# A minibinder on the strand edge and helix of LrpC

The binder covers a patch of LrpC, an HTH-type transcriptional regulator from Bacillales, where an exposed β-strand runs beside a helix. The binder's second strand lies along the target strand, and its second helix rests against the target helix. All structures here are models, and the effects on binding are predictions from scoring them, not measurements.

Target sequence: MKIDTTDKKILELLTVNGRMSYVDIAKELGLSRVAIRERINQLIEDEVIEKFSVVINSDKIGKKVSAFFEVDCEPTSLVSVAETLAENPKVASCYQMTGPSTLHMHVLVEDFEQLEHFINEELYALKGITRVESHILLRRFKSRSGLKL

Starting binder: GDEDEDEANVQLDPEDGVLSLRALFGPPRPRPPQPIDPNLRVSRDMLEKIAGYARALKRLAKRLPSPAARRAAARNLRGVRRIYRKLAALAAAQ

Here is the predicted structure of the unmutated complex.
């Protein structure tokens, strides 16, 4: 379904404050609470809103090491490797992308000992990987405000 | 030489704030090495993370099942240590 200007404004408010009440959204937009509820229900039903969740500061819960991996695979192994990695709880995201590397994934772990374990036991052990490039995040300039509507 | 290979394999991108190991497994993609910006501001936290990865690579160089994988970890370790020393020198000069 198409989303209209009002839907975009609702999404913008919820992006800033996912706990904003329907009453407060209605006040902000000059609409009735019923209208807001109906629009949000439709956005959820259409999967424009996939889920309500939290953005967690991983460093503050003890996941202090962020690593990005670019993984090249034999073509016959790509799906198997991607599915195995996507099921791994240390893997925060995993994407197949065009370009020189086939899979890109983001790994969050507590420390470099856990990173070593992941590389040795959970990555190297996979059949069909032909090349891996790693990128260790040394500092973060902007981490919480990348989404624009 | 070995230093040229290590420099091509381990790169620091200060603008993105990442340390890249171009050949953690397998051969690197062809890409020229990038020199370290002499004006780079170096923090203690950056050095600690680089040292942490060096420790992980040292363990991988002993523990990985294949001799080729152990050699790759050892090469990466040398490159990461060289980057550490260059950044530590920059920090001391600033």

Each step makes one or two swaps in the current lead, initially the starting binder, and is judged against it.

## The paired strands

Step 1 combines L19R and L24I, and the variant is predicted to bind worse. In the lead, binder Leu19 rests on target Leu138 and binder Leu24 grazes target Val132. The variant cannot be placed reliably. Putting a charge beside a leucine may hurt, but the swaps cannot be separated.

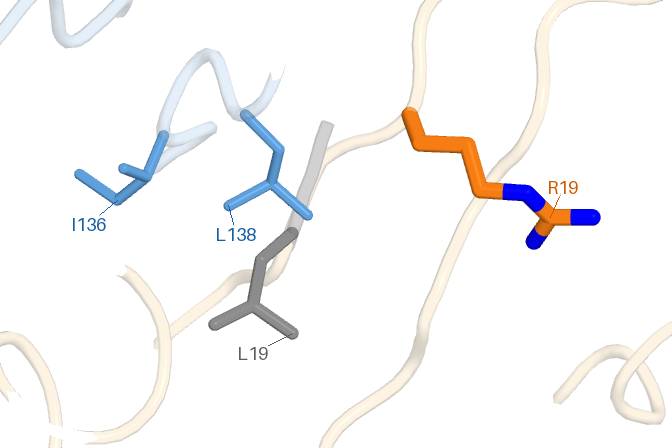
L19R near target Ile136 and Leu138, with the variant overlaid on the earlier pose; close-ups show old side chains gray, new ones orange and target residues blue. The close-ups each come from a single predicted structure, whose polar contacts are dashed; a bond that most other predictions lack is treated as absent in the text.

Step 2, S20Y with R22T, is superior by the score. Tyr20 keeps the serine's contact with target His135 and also reaches target Phe68. Thr22 gives up the arginine's salt bridge to target Glu133 but hydrogen-bonds to His135. Both residues suit β-strands, and the added aromatic contact plausibly helps. This becomes the current lead.

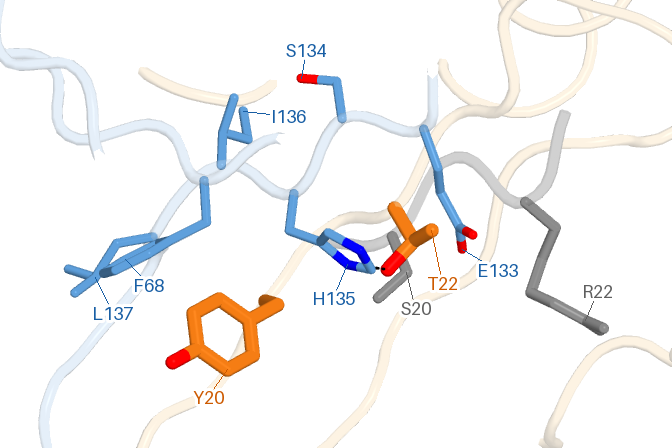
S20Y and R22T near target Phe68, Glu133 and His135, with the old binder overlaid on the new pose.

Step 3 brings V18F and R63K, and predicted binding is worse. Val18 touches target Leu137 and Arg140. Phe18 leaves the arginine for target Phe68 and His135, while binder Tyr20 loses Phe68, so the rings may compete. Lys63 retains the salt bridge to target Glu116.

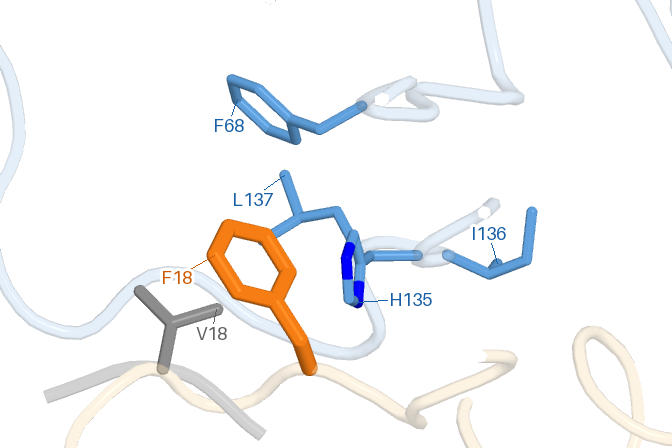
V18F near target Phe68, His135 and Leu137, with the old binder overlaid on the new pose.

## Around the target's Tyr124 and Glu133

With D13V and A69V, step 4 is predicted to bind better. Neither residue at position 13 makes lasting target contact. Val69, in the binder's third helix, meets target Tyr124 as the alanine does, with more nonpolar surface to offer. Binder Ala23 gains a hydrogen bond to target Ser134, though binder Phe25 loses Tyr124. Credit cannot be divided, and both swaps carry forward.

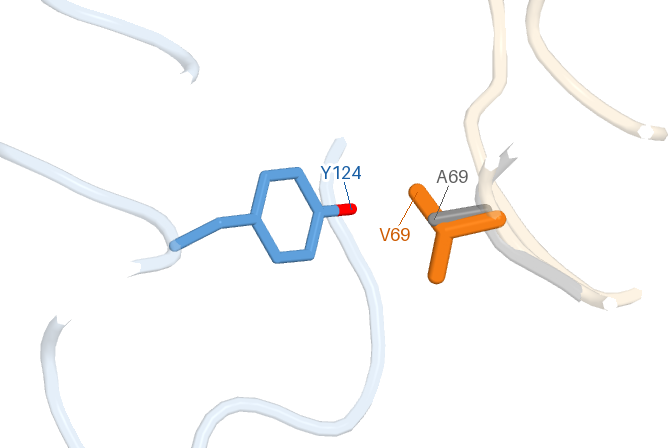
A69V beside target Tyr124.

Step 5 pairs T22R with R41D and is inferior by the score. Arg22 keeps the contact with target His135 and restores the salt bridge to target Glu133, but binder Arg29 loses its own bridge there and Ala23 loses a hydrogen bond to target Ser134. Loop position 41 bonds to target Arg139 through its backbone either way. The restored bridge may merely replace another.

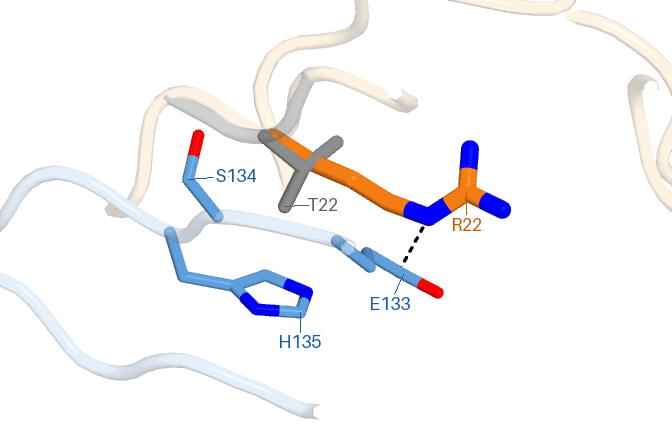
T22R beside target Glu133, Ser134 and His135.

## Where strand and helix meet

In step 6, L21K and G52I make predicted binding far worse. Binder Leu21 pairs its backbone with target Ile136 and leans on target Leu138, while binder Gly52 just brushes target Phe112. The variant has no dependable placement. A buried charge or a crowded helix could be responsible.

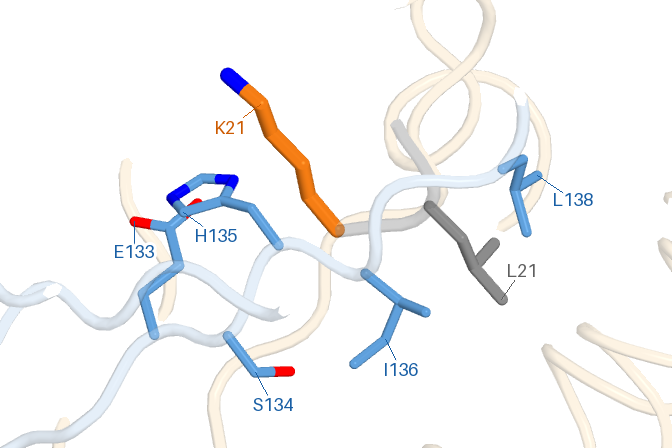
L21K near target Ile136 and Leu138, with the variant overlaid on the earlier pose.

Step 7, Y53R plus L60K, is far inferior by the score. Binder Tyr53 nestles among target Phe112, Leu115 and Ile136 and hydrogen-bonds to Ser134. Binder Leu60 lies against target Glu116, Ile119 and Asn120. The variant's position is uncertain, probably because both swaps bring charge into largely nonpolar packing.

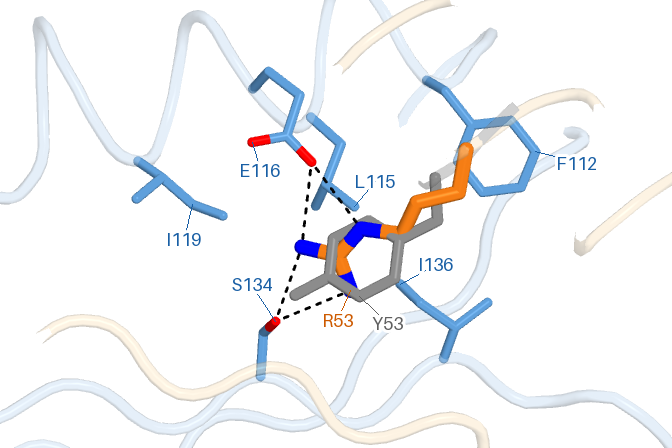
Y53R among target Phe112, Leu115, Ser134 and Ile136.

Step 8 makes L64F alone and is predicted to bind far worse. This binder loop residue touches target Asn120 and Tyr124 before and after. However, binder Leu60 loses Asn120, and more distant contacts with target Arg131 and Arg139 vanish. The rigid ring may shift how the binder sits.

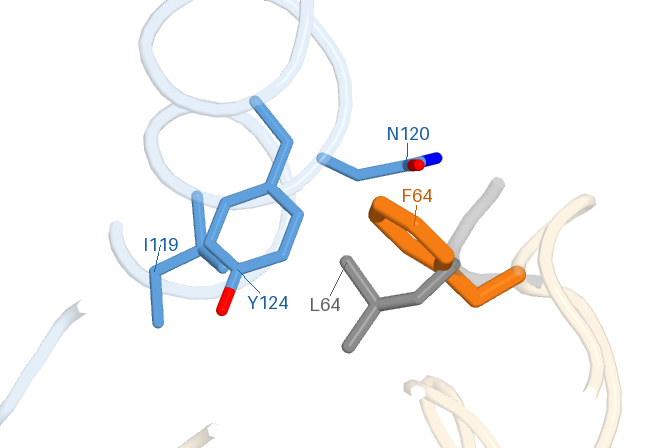
L64F beside target Ile119, Asn120 and Tyr124.

## Along the strand edge

L24P, in step 9, leaves the score essentially unchanged. Leu24 touches target Arg131 and Glu133, whereas proline keeps only Glu133. Proline cannot donate a backbone hydrogen bond, but this position apparently needs none. The current lead stays.

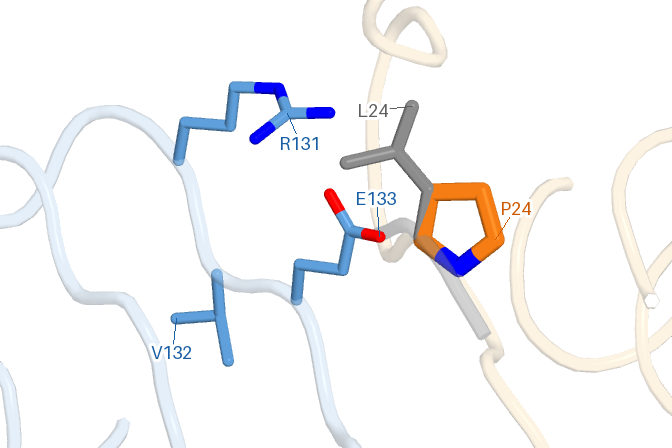
L24P beside target Arg131, Val132 and Glu133.

Step 10 tries L19F, which is inferior by the score. Phenylalanine preserves the backbone pairing with target Leu138 and Arg139 and the side-chain contact with Leu138. Yet binder Met46 loses Leu138, Ala23 loses a hydrogen bond to target Ser134, and Arg29 loses its bridge to target Asp72. Leucine's shape seems to fit the neighbors better.

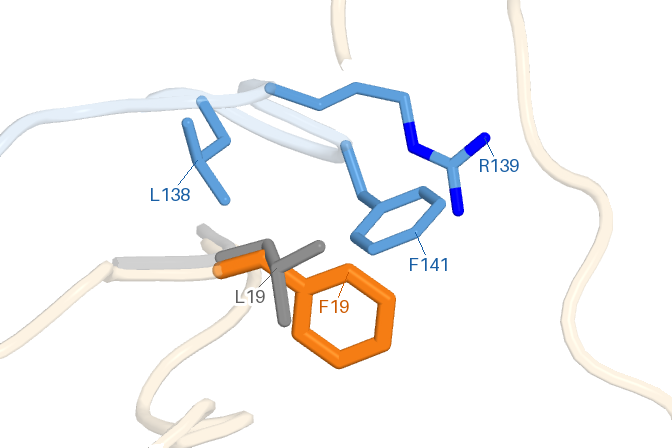
L19F beside target Leu138, Arg139 and Phe141.

For A23N, step 11, the prediction is far worse binding. Ala23 pairs its backbone with target Ser134. Asn23 loses that pairing and only skims target Arg131, Val132 and Glu133, while binder residues 21, 22 and 24 also shed contacts. The larger polar side chain probably pries the strands apart.

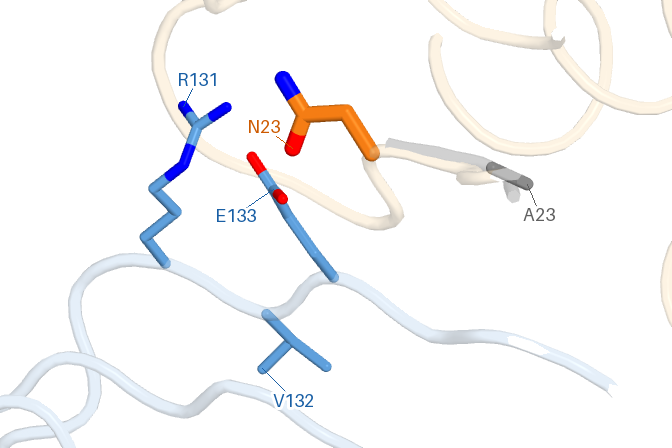
A23N near target Arg131, Val132 and Glu133, with the old binder overlaid on the new pose.

Step 12 introduces L21W and L60Y, with a far inferior score. No trustworthy complex emerges to show what replaces Leu21 against target Leu138 or Leu60 against target Ile119. Both sites may be too snug for aromatics, though either swap could account for the result.

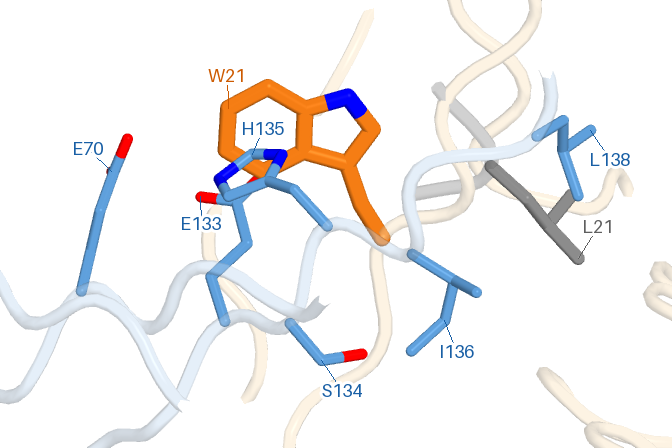
L21W near target His135, Ile136 and Leu138, with the variant overlaid on the earlier pose.

## The charged rim and nearby packing

Step 13, L12I with K49R, is predicted to bind about as well as the current lead. Binder position 12 remains at the fringe of target Leu138. Arg49 keeps the lysine's contacts with target Phe112 and Leu138, adding a salt bridge to target Asp59 and a hydrogen bond to the backbone of target Lys64. These additions bring no evident gain, and neither swap is kept.

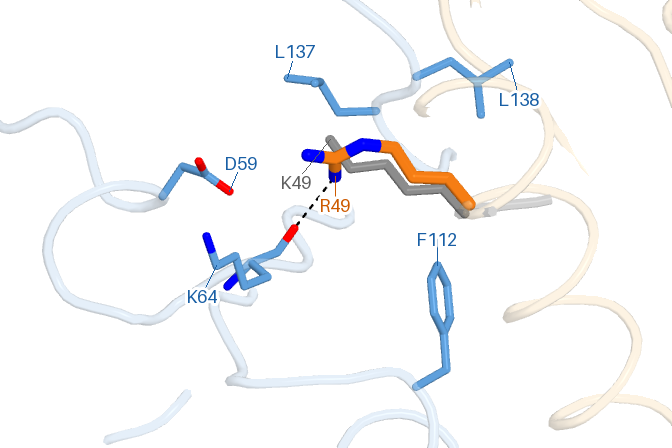
K49R among target Asp59, Lys64, Phe112 and Leu138.

Step 14 makes V18E and is superior by the score. Glutamate preserves valine's contacts with target Leu137 and Arg140 and adds a salt bridge to the arginine. Matching that charge seems to outweigh the loss of the bridge from binder Arg29 to target Glu133. Glu18 joins the current lead.

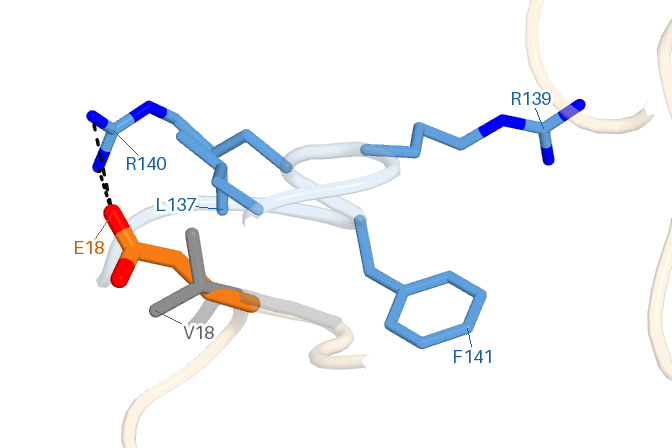
V18E beside target Leu137, Arg139 and Arg140.

K49R returns with L64K in step 15, and predicted binding is worse. Arg49 makes the same additional bonds as before. Binder Lys64 loses the leucine's hold on target Tyr124 and only grazes target Asn120 and Glu121. Given step 13, L64K is the likelier cause, and a new bridge from binder Arg59 to target Glu113 does not compensate.

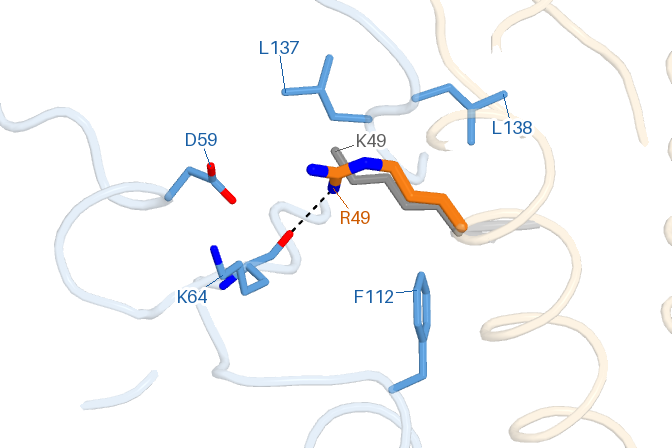
K49R with target Asp59, Lys64, Phe112 and Leu138.

Step 16 isolates R63K, and the score is about level. Arg63 now makes only glancing contact with target Glu116 and Asn120, while lysine forms a salt bridge to Glu116. The swap is not kept, and its neutrality points toward V18F as the liability in step 3.

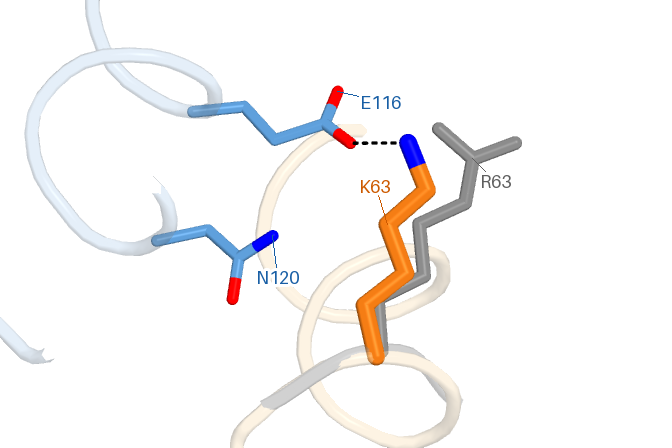
R63K beside target Glu116 and Asn120.

In step 17, M46V with Y53P is predicted to bind far worse. Binder Met46 normally reaches target Leu138 and Arg139, and Tyr53 fills the hollow by target Phe112. The variant's docking is unreliable. Valine has less reach, while proline removes the ring and hydroxyl and probably distorts the helix.

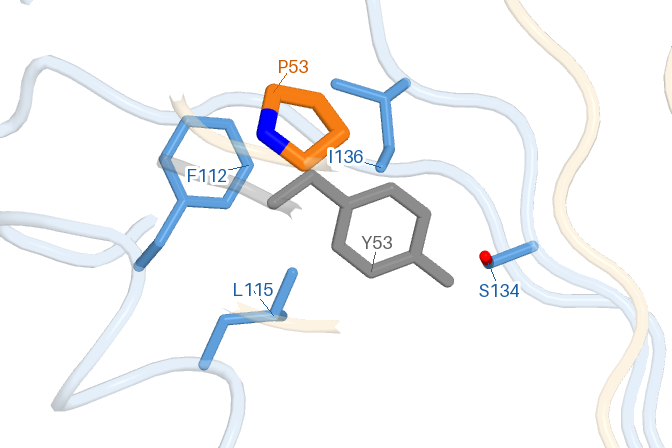
Y53P near target Phe112, Leu115, Ser134 and Ile136.

Step 18, L19Y, is inferior by the score. Tyr19 retains the backbone pairing and the contact with target Phe141, but its side chain leaves target Leu138. Binder Glu18 loses its bridge to target Arg140, although Arg29 regains target Glu133. As with phenylalanine, a ring here appears to unsettle nearby contacts.

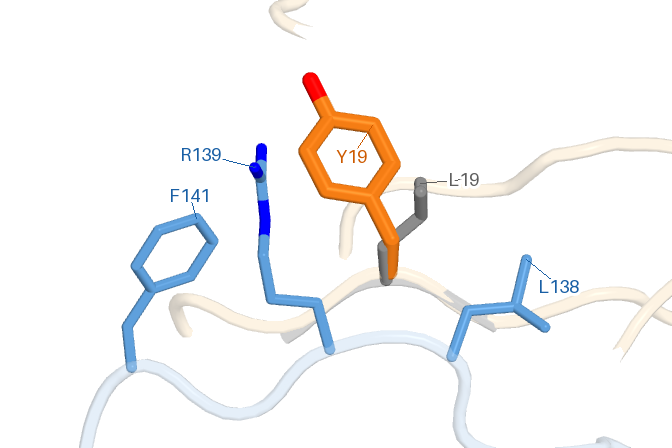
L19Y beside target Leu138, Arg139 and Phe141.

## The whole interface

The best design comes from step 14 and carries D13V, V18E, S20Y, R22T and A69V. It is predicted to bind far better than the start, with a confidently modelled interface.

Final binder: GDEDEDEANVQLVPEDGELYLTALFGPPRPRPPQPIDPNLRVSRDMLEKIAGYARALKRLAKRLPSPAVRRAAARNLRGVRRIYRKLAALAAAQ

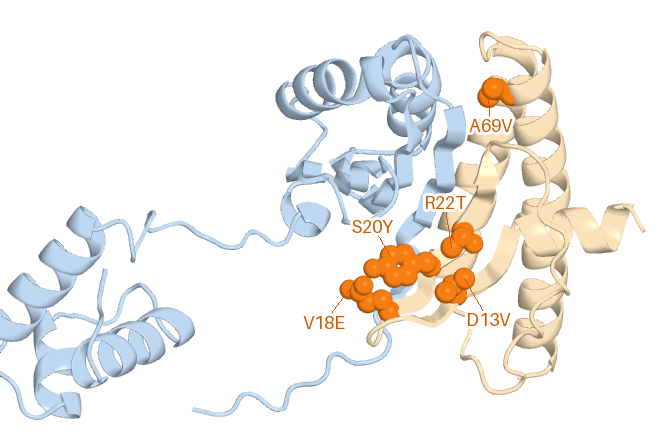
The final complex, with the target pale blue, the binder pale orange and side chains that differ from the start as orange spheres.

The predictions favor intact backbone pairing between binder residues 17–25 and the target strand. They prefer leucine at 19 and 21 against target Leu138, a small alanine at 23, and glutamate at 18 facing target Arg140. Tyr20 and Thr22, favored as a pair, cover target His135.

On the helical side, they favor keeping Tyr53 by target Phe112, Leu60 by target Ile119, and Leu64 by target Tyr124, where Val69 also sits, though only position 64 is tested alone. Binder positions 24, 49 and 63 appear more tolerant. The models argue against rings at 19 and 64, asparagine at 23 and, less directly, charge or extra bulk in the nonpolar core. An added salt bridge does not by itself ensure better predicted binding.